# Side-chain changes in a minibinder against an Edwardsiella YhcH/YjgK/YiaL protein

The binder covered a patch of strands and loops on a YhcH/YjgK/YiaL family protein from Edwardsiella, where leucines and a tyrosine lay among glutamates, glutamines and a lysine. Every structure and effect described here came from a computed prediction of the interface, not from measurement.

Target sequence: MILGHLDDLTQRGDLPNPIRRALQRALEAGAAHLENGTHPIDGEQLYMNVMTLTPLGAEEKLGEIHRDYLDIQLVLQGEERIDFAMAGQARECQPYQQEGDYQLCAAMMQPQRLIMTPGMFAVFLPGEPHKPGCISRTSDPIRKVVVKLHRDCLKEEK

Starting binder, 89 residues: GLRVPLDENRYLIVRFNKELTRAEVELHDGKKVTTADGEVKKLGDFTVVIVKSKKMNPLALAIAPVKDDKAKVQGRNKDAQFTVTAVVQ

The two are predicted to dock like this:
Amino acid sequence: MILGHLDDLTQRGDLPNPIRRALQRALEAGAAHLENGTHPIDGEQLYMNVMTLTPLGAEEKLGEIHRDYLDIQLVLQGEERIDFAMAGQARECQPYQQEGDYQLCAAMMQPQRLIMTPGMFAVFLPGEPHKPGCISRTSDPIRKVVVKLHRDCLKEEK
Amino acid sequence: GLRVPLDENRYLIVRFNKELTRAEVELHDGKKVTTADGEVKKLGDFTVVIVKSKKMNPLALAIAPVKDDKAKVQGRNKDAQFTVTAVVQ
């Protein structure tokens, strides 16, 4: 898991270049201004989901894990709680669903909490359980973008 | 059954078998109705419905326990997520 803010996206040296470029391309494609829905950026290797959702209580949601794609979750408006854990710490999981690239889980060992505000982004690598869309302080709607980058794009020259 | 609103023009009707192992899921889109079968599992306190059908886009519903004939539902497919309050009918 990698946590950041758009204000330092170009300056930080610890963000892998494929991830930095993916988020930059999503912004250049108009992520902040596009209507809700799925927007391709580079075939099936890179796309984004633009959404507005009403958060639920953390006890009213299941966690999820991905295998083929990583998430770059960017908050544009509102405040979002995201619970997450280390890879291997998900519990009470269903079998992986290949068609949607997800695995649902009811529990996490040693859960961690993020409070996401506008301009913040969080990267969840394949295998990292996360539960986004949770209420932080209010149930006010959250506007966010989830950039999906295929894990094969992380293979870069050393 | 459980009525799951999606938007102004669309909703789902979910009907469970007695064993709570299968469900029939109807997508109502105006006058068009598409029906598919779903597998039902318990996951913690949630009832999860997974639809894998050529007739309907793959769909997962995580249904929280019913309270006052209502249930919070988290839904997802490949491209979209939604959160709604469903009503027992």

Each design was made from, and compared with, the best one so far, called the parent sequence.

## Design 1: T83N

T83N was predicted to improve binding greatly and entered the parent sequence. On binder strand 8, threonine had touched target Leu56 and hydrogen-bonded to the Thr54 backbone. Asparagine kept both contacts and added hydrogen bonds to target Lys61 and the Gly133 backbone. These probably outweighed a bond lost between binder Lys52 and target Gln97.

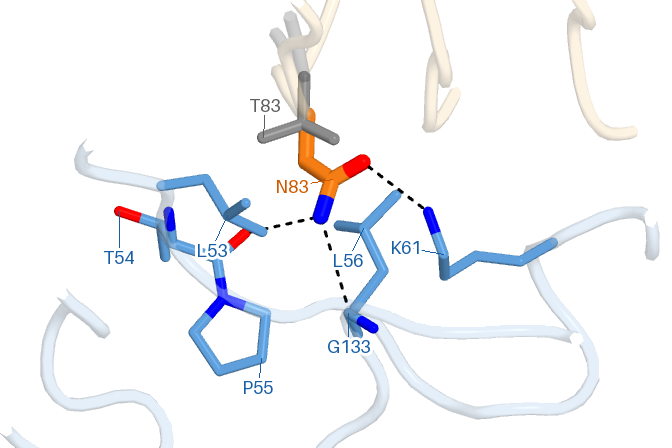
T83N near Thr54, Leu56, Lys61 and Gly133, with the old side chain gray, the new one orange and target residues blue. Here and below, any dashes link polar atoms that lie close in one sampled model; the text counts only contacts that most of the models share.

## Design 2: G44A

G44A came out far behind in the prediction and was dropped. This binder loop glycine had only grazed target Glu92 and Ala106, yet with alanine the binder could not be placed reliably. Such light contacts did not explain the result.

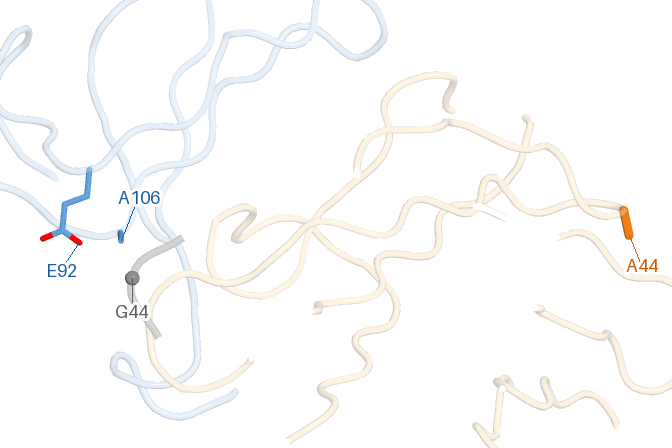
G44A laid onto the parent's pose, beside target Glu92 and Ala106.

## Design 3: Q74I

The calculation strongly disfavored Q74I, so glutamine stayed. From binder strand 7, it had rested against target Lys61 and hydrogen-bonded to the Leu62 backbone. An isoleucine side chain cannot make that bond, which may be why no dependable complex emerged.

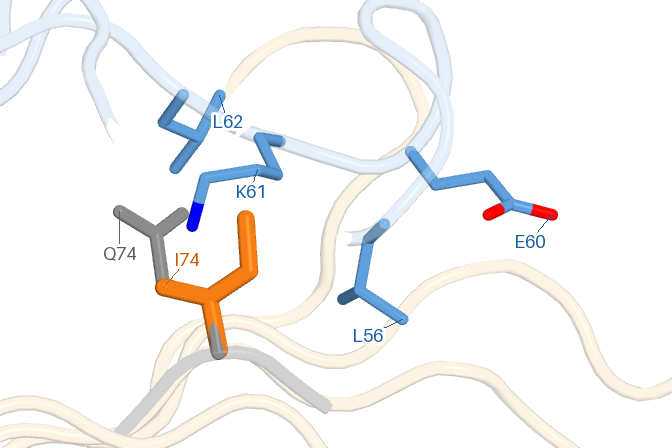
Q74I laid onto the parent's pose, near target Lys61 and Leu62.

## Design 4: L43S and A62W

Together, L43S and A62W were predicted to impair binding severely, and neither was kept. Binder Leu43, on strand 4, had nestled among target Leu62, Glu92, Gln94, Leu104, Cys105 and Ala106, while binder Ala62, on strand 6, met target Leu62. The binder's placement became uncertain, perhaps through lost hydrophobic contact, crowding by tryptophan, or both.

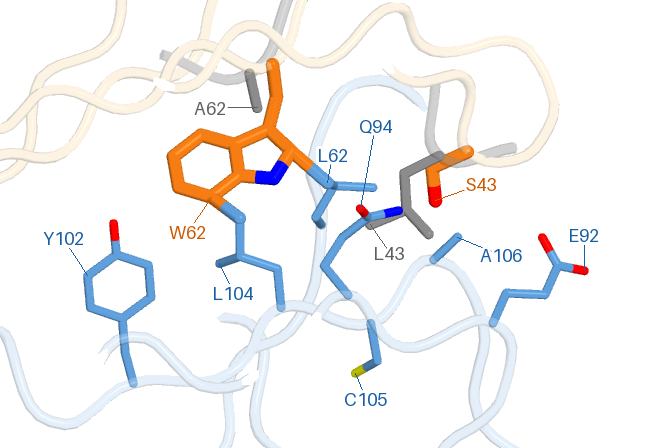
L43S and A62W with target Leu62, Gln94, Leu104 and Ala106.

## Design 5: N83F

The N83F design was expected to be a much weaker binder and was set aside. It had no well-defined position on the target, plausibly because phenylalanine could not replace asparagine's hydrogen bonds to target Thr54, Lys61 and Gly133.

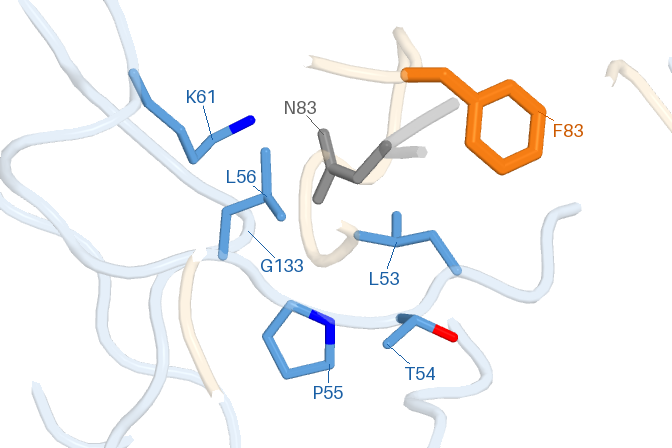
N83F laid onto the parent's pose, near target Thr54, Lys61 and Gly133.

## Design 6: K41S

K41S was predicted to boost binding and joined T83N in the parent sequence. On binder strand 4, lysine had merely brushed target Gln94, whereas serine hydrogen-bonded to it. A short polar side chain apparently suited that distance. The bond from binder Lys52 to target Gln97 also returned.

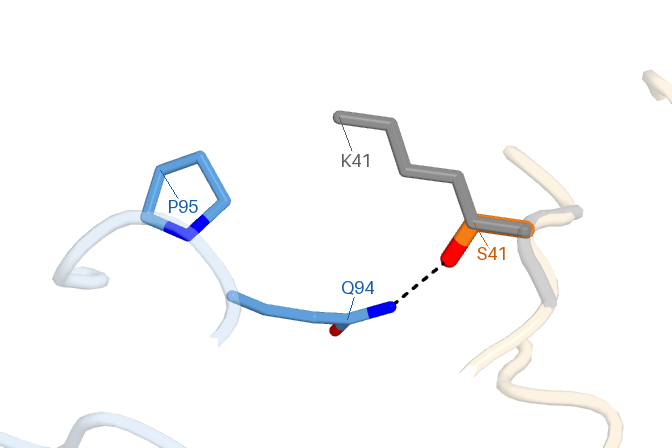
K41S beside target Gln94 and Pro95.

## Design 7: G44A

G44A, now made alongside binder Ser41, was heavily disfavored by the calculation and left out. Glycine's faint contacts with target Glu92 and Ala106 again gave way to an unresolved complex, for no evident reason.

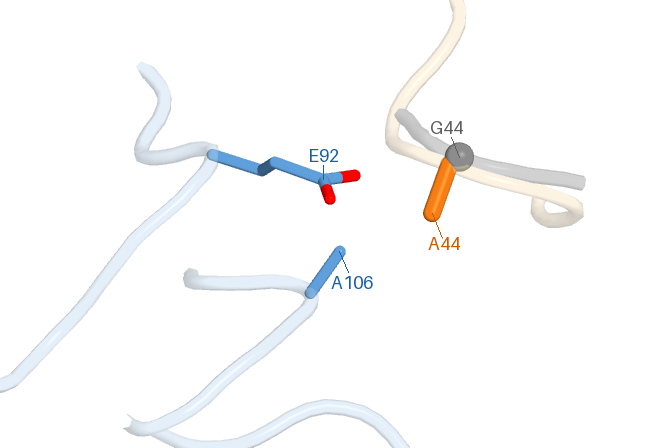
G44A overlaid on the parent's pose, with target Glu92 and Ala106.

## Design 8: F46I and A60I

F46I with A60I came out behind in the prediction, and the parent sequence stood. On binder strand 5, Ile46 kept phenylalanine's contacts with target Glu60 and Leu62 but lost Lys61. On strand 6, binder Ile60 met target Tyr102 as alanine had, and binder Ala64 newly touched target Glu60. Either isoleucine could have been responsible.

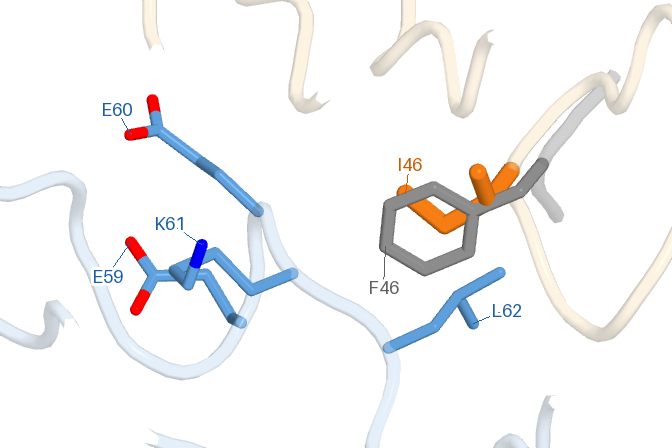
F46I against target Glu60, Lys61 and Leu62.

## Design 9: R76I

R76I left predicted binding about the same and was not adopted. On binder strand 7, arginine had formed a salt bridge with target Glu64, hydrogen-bonded to the Gly100 backbone and leaned on Tyr102. Isoleucine simply lay against Glu64 and Tyr102, suggesting that nonpolar contact could substitute for the polar bonds.

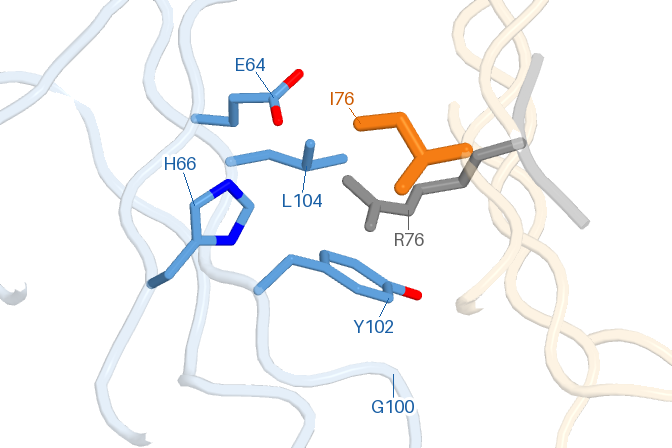
R76I near target Glu64, Gly100 and Tyr102.

## Design 10: L43W and N83Y

L43W plus N83Y was predicted to diminish binding sharply, and both were discarded. The binder shifted, and its Gln74 lost contact with target Lys61. Binder Trp43 lay along target Glu92 to Pro95, away from Leu62 and Leu104. Binder Tyr83 touched target Leu53, Leu56, Lys61 and Gly133 without asparagine's hydrogen bonds. Either ring may have been too bulky.

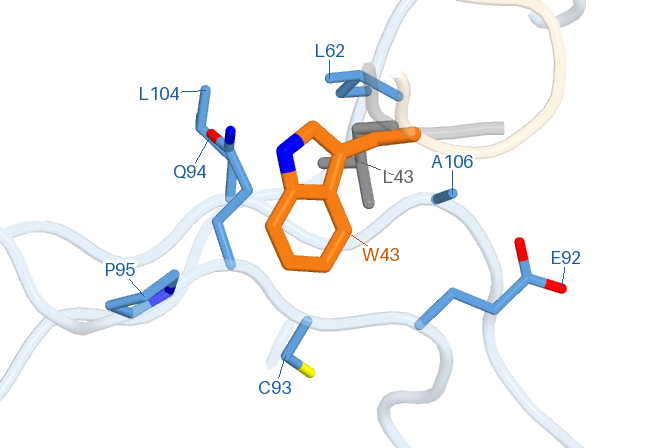
L43W with target Leu62, Glu92, Gln94, Pro95 and Leu104.

## Design 11: F46N

F46N came out roughly level in the prediction, so phenylalanine remained. The ring had covered target Glu60, Lys61 and Leu62. Asparagine still touched Leu62 and hydrogen-bonded to the Glu60 backbone, perhaps offsetting both the missing ring and a contact lost between binder Val48 and target Gln94.

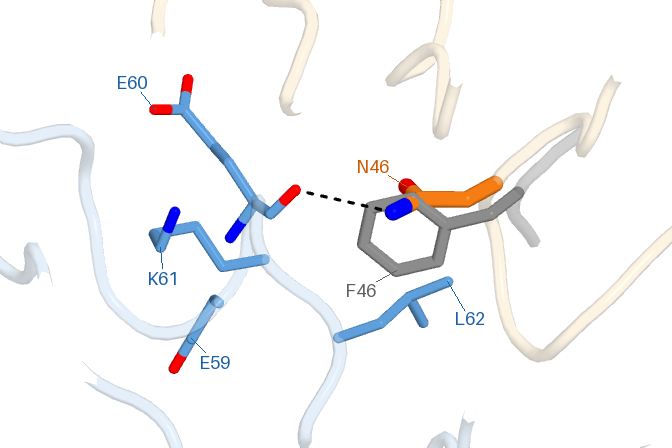
F46N beside target Glu60, Lys61 and Leu62.

## Design 12: Q81S

Q81S was neither favored nor disfavored by the calculation and was not retained. On binder strand 8, glutamine had hydrogen-bonded to target Glu64, while the shorter serine only skimmed target Met51. That bond seemed to contribute little.

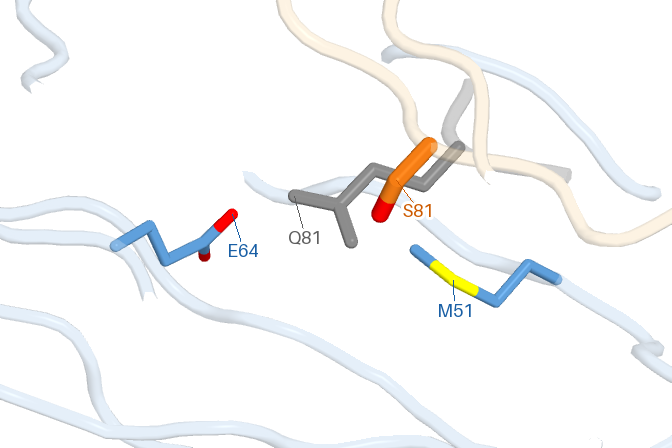
Q81S with target Met51 and Glu64.

## Design 13: N83D

With N83D, the design was expected to be a far weaker binder, and asparagine stayed. Aspartate still touched target Leu56 and formed a salt bridge with Lys61, but lost the backbone bonds to Thr54 and Gly133. Elsewhere, binder Gln81 gained contact with target Met51, and binder Ile50 parted from target Gln97. Aspartate matches asparagine in size but lacks its amide NH2, so hydrogen-bond donation probably mattered here.

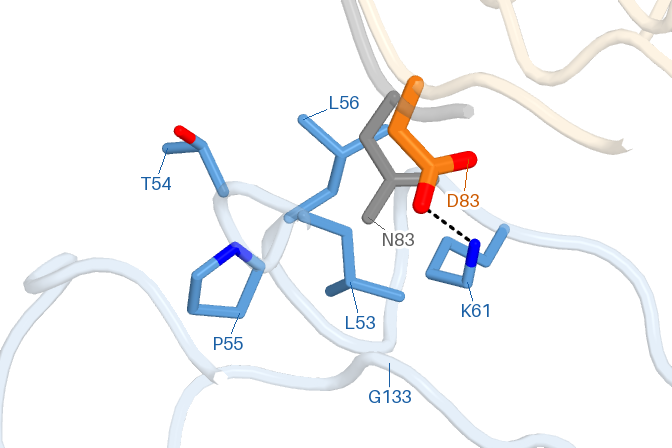
N83D among target Thr54, Leu56, Lys61 and Gly133.

## Design 14: K52T and K72N

The pair K52T and K72N fell far behind in the prediction and was dropped. In a binder loop, Thr52 scarcely reached target Gln97 and Glu99, losing lysine's hydrogen bond to Gln97. On binder strand 7, Asn72 still touched target Leu56 and hydrogen-bonded to Glu60, where lysine had rested. Removing two positive charges near glutamates may have hurt, but neither change was tested alone.

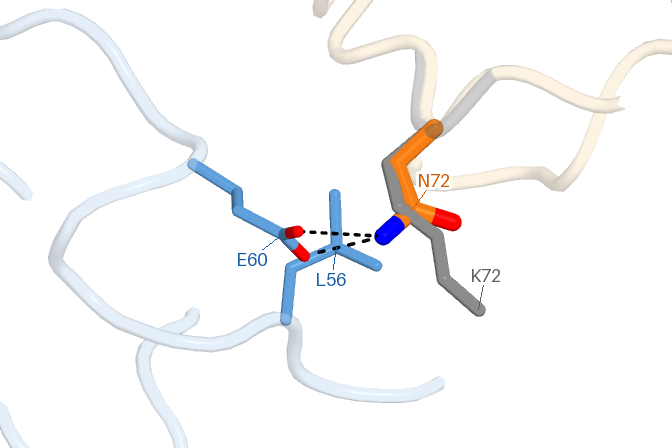
K72N beside target Leu56 and Glu60.

## Design 15: R22K and T34I

R22K with T34I made little difference to predicted binding, and the parent sequence was unchanged. These positions, on binder strands 3 and 4, had no persistent contact with the target before or after. Binder Asn83 picked up a contact with target Leu53, without apparent benefit.

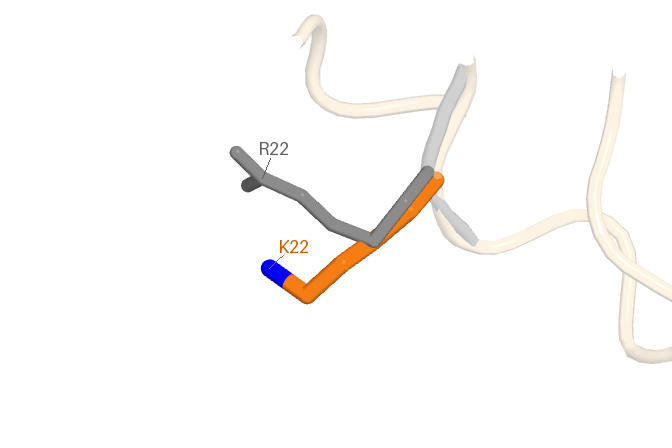
R22K, with no target residue close enough to draw.

## Design 16: L43K

L43K was predicted to impair binding greatly and was rejected. The binder sat differently, with its lysine forming a salt bridge to target Glu99 instead of occupying leucine's place by target Leu62, Leu104 and Ala106. That nonpolar patch probably accommodated a charge poorly.

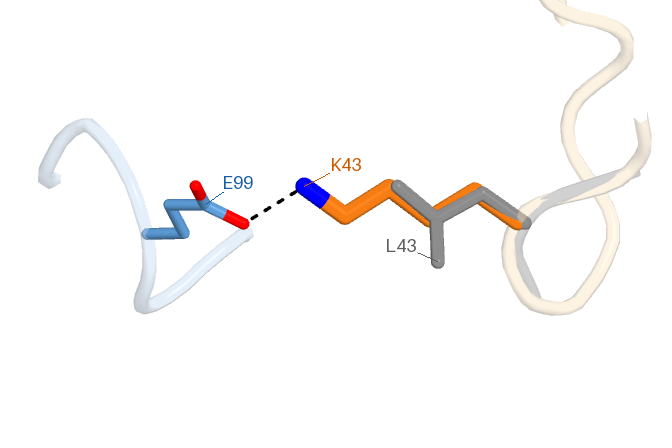
L43K near target Glu99, with the old binder laid onto the new pose.

## Design 17: G44A and A80G

G44A combined with A80G was favored by the calculation, and both were kept. Binder Ala44 grazed target Glu92 and Ala106 just as glycine had. In another binder loop, Ala80 had made no lasting contact, while Gly80 lightly touched target Thr38 and Asn49.

G44A alone had fared badly on the same parent sequence, so A80G reversed that outcome, possibly through added backbone flexibility. The contacts did not explain it, and A80G was never tried by itself.

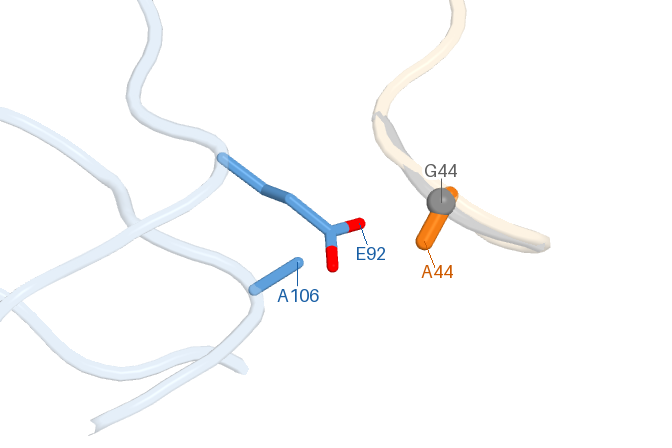
G44A next to target Glu92 and Ala106.

## What this target wants from a binder

Design 17, carrying K41S, G44A, A80G and T83N, ranked highest and was expected to be a much stronger binder than the starting design.

Final sequence: GLRVPLDENRYLIVRFNKELTRAEVELHDGKKVTTADGEVSKLADFTVVIVKSKKMNPLALAIAPVKDDKAKVQGRNKDGQFNVTAVVQ

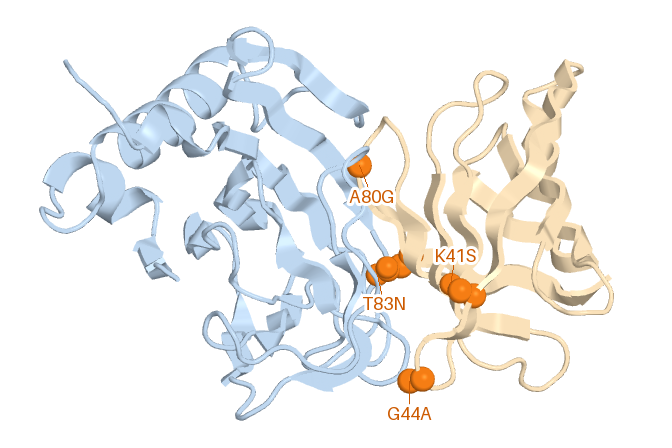
The final complex, with the target pale blue, the binder pale orange and side chains that differ from the start as orange spheres.

The predictions favored a medium-sized hydrophobic side chain, leucine, at binder position 43, against target Leu62 and Leu104. They also favored neutral hydrogen-bonding groups on the binder: Asn83 and Gln74 toward the target backbone, and Ser41 toward target Gln94. Binder Lys52 and Lys72 were best retained, although they were tested only as a pair. Binder positions 46, 76 and 81 were more forgiving, accepting asparagine, isoleucine and serine, respectively.

On the binder, the predictions argued against lysine at 43, isoleucine at 74, phenylalanine or aspartate at 83, and Ala44 without Gly80. Serine or tryptophan at 43, isoleucine at 46 or 60, tryptophan at 62 and tyrosine at 83 appeared only in disfavored pairs, so their individual costs remained uncertain.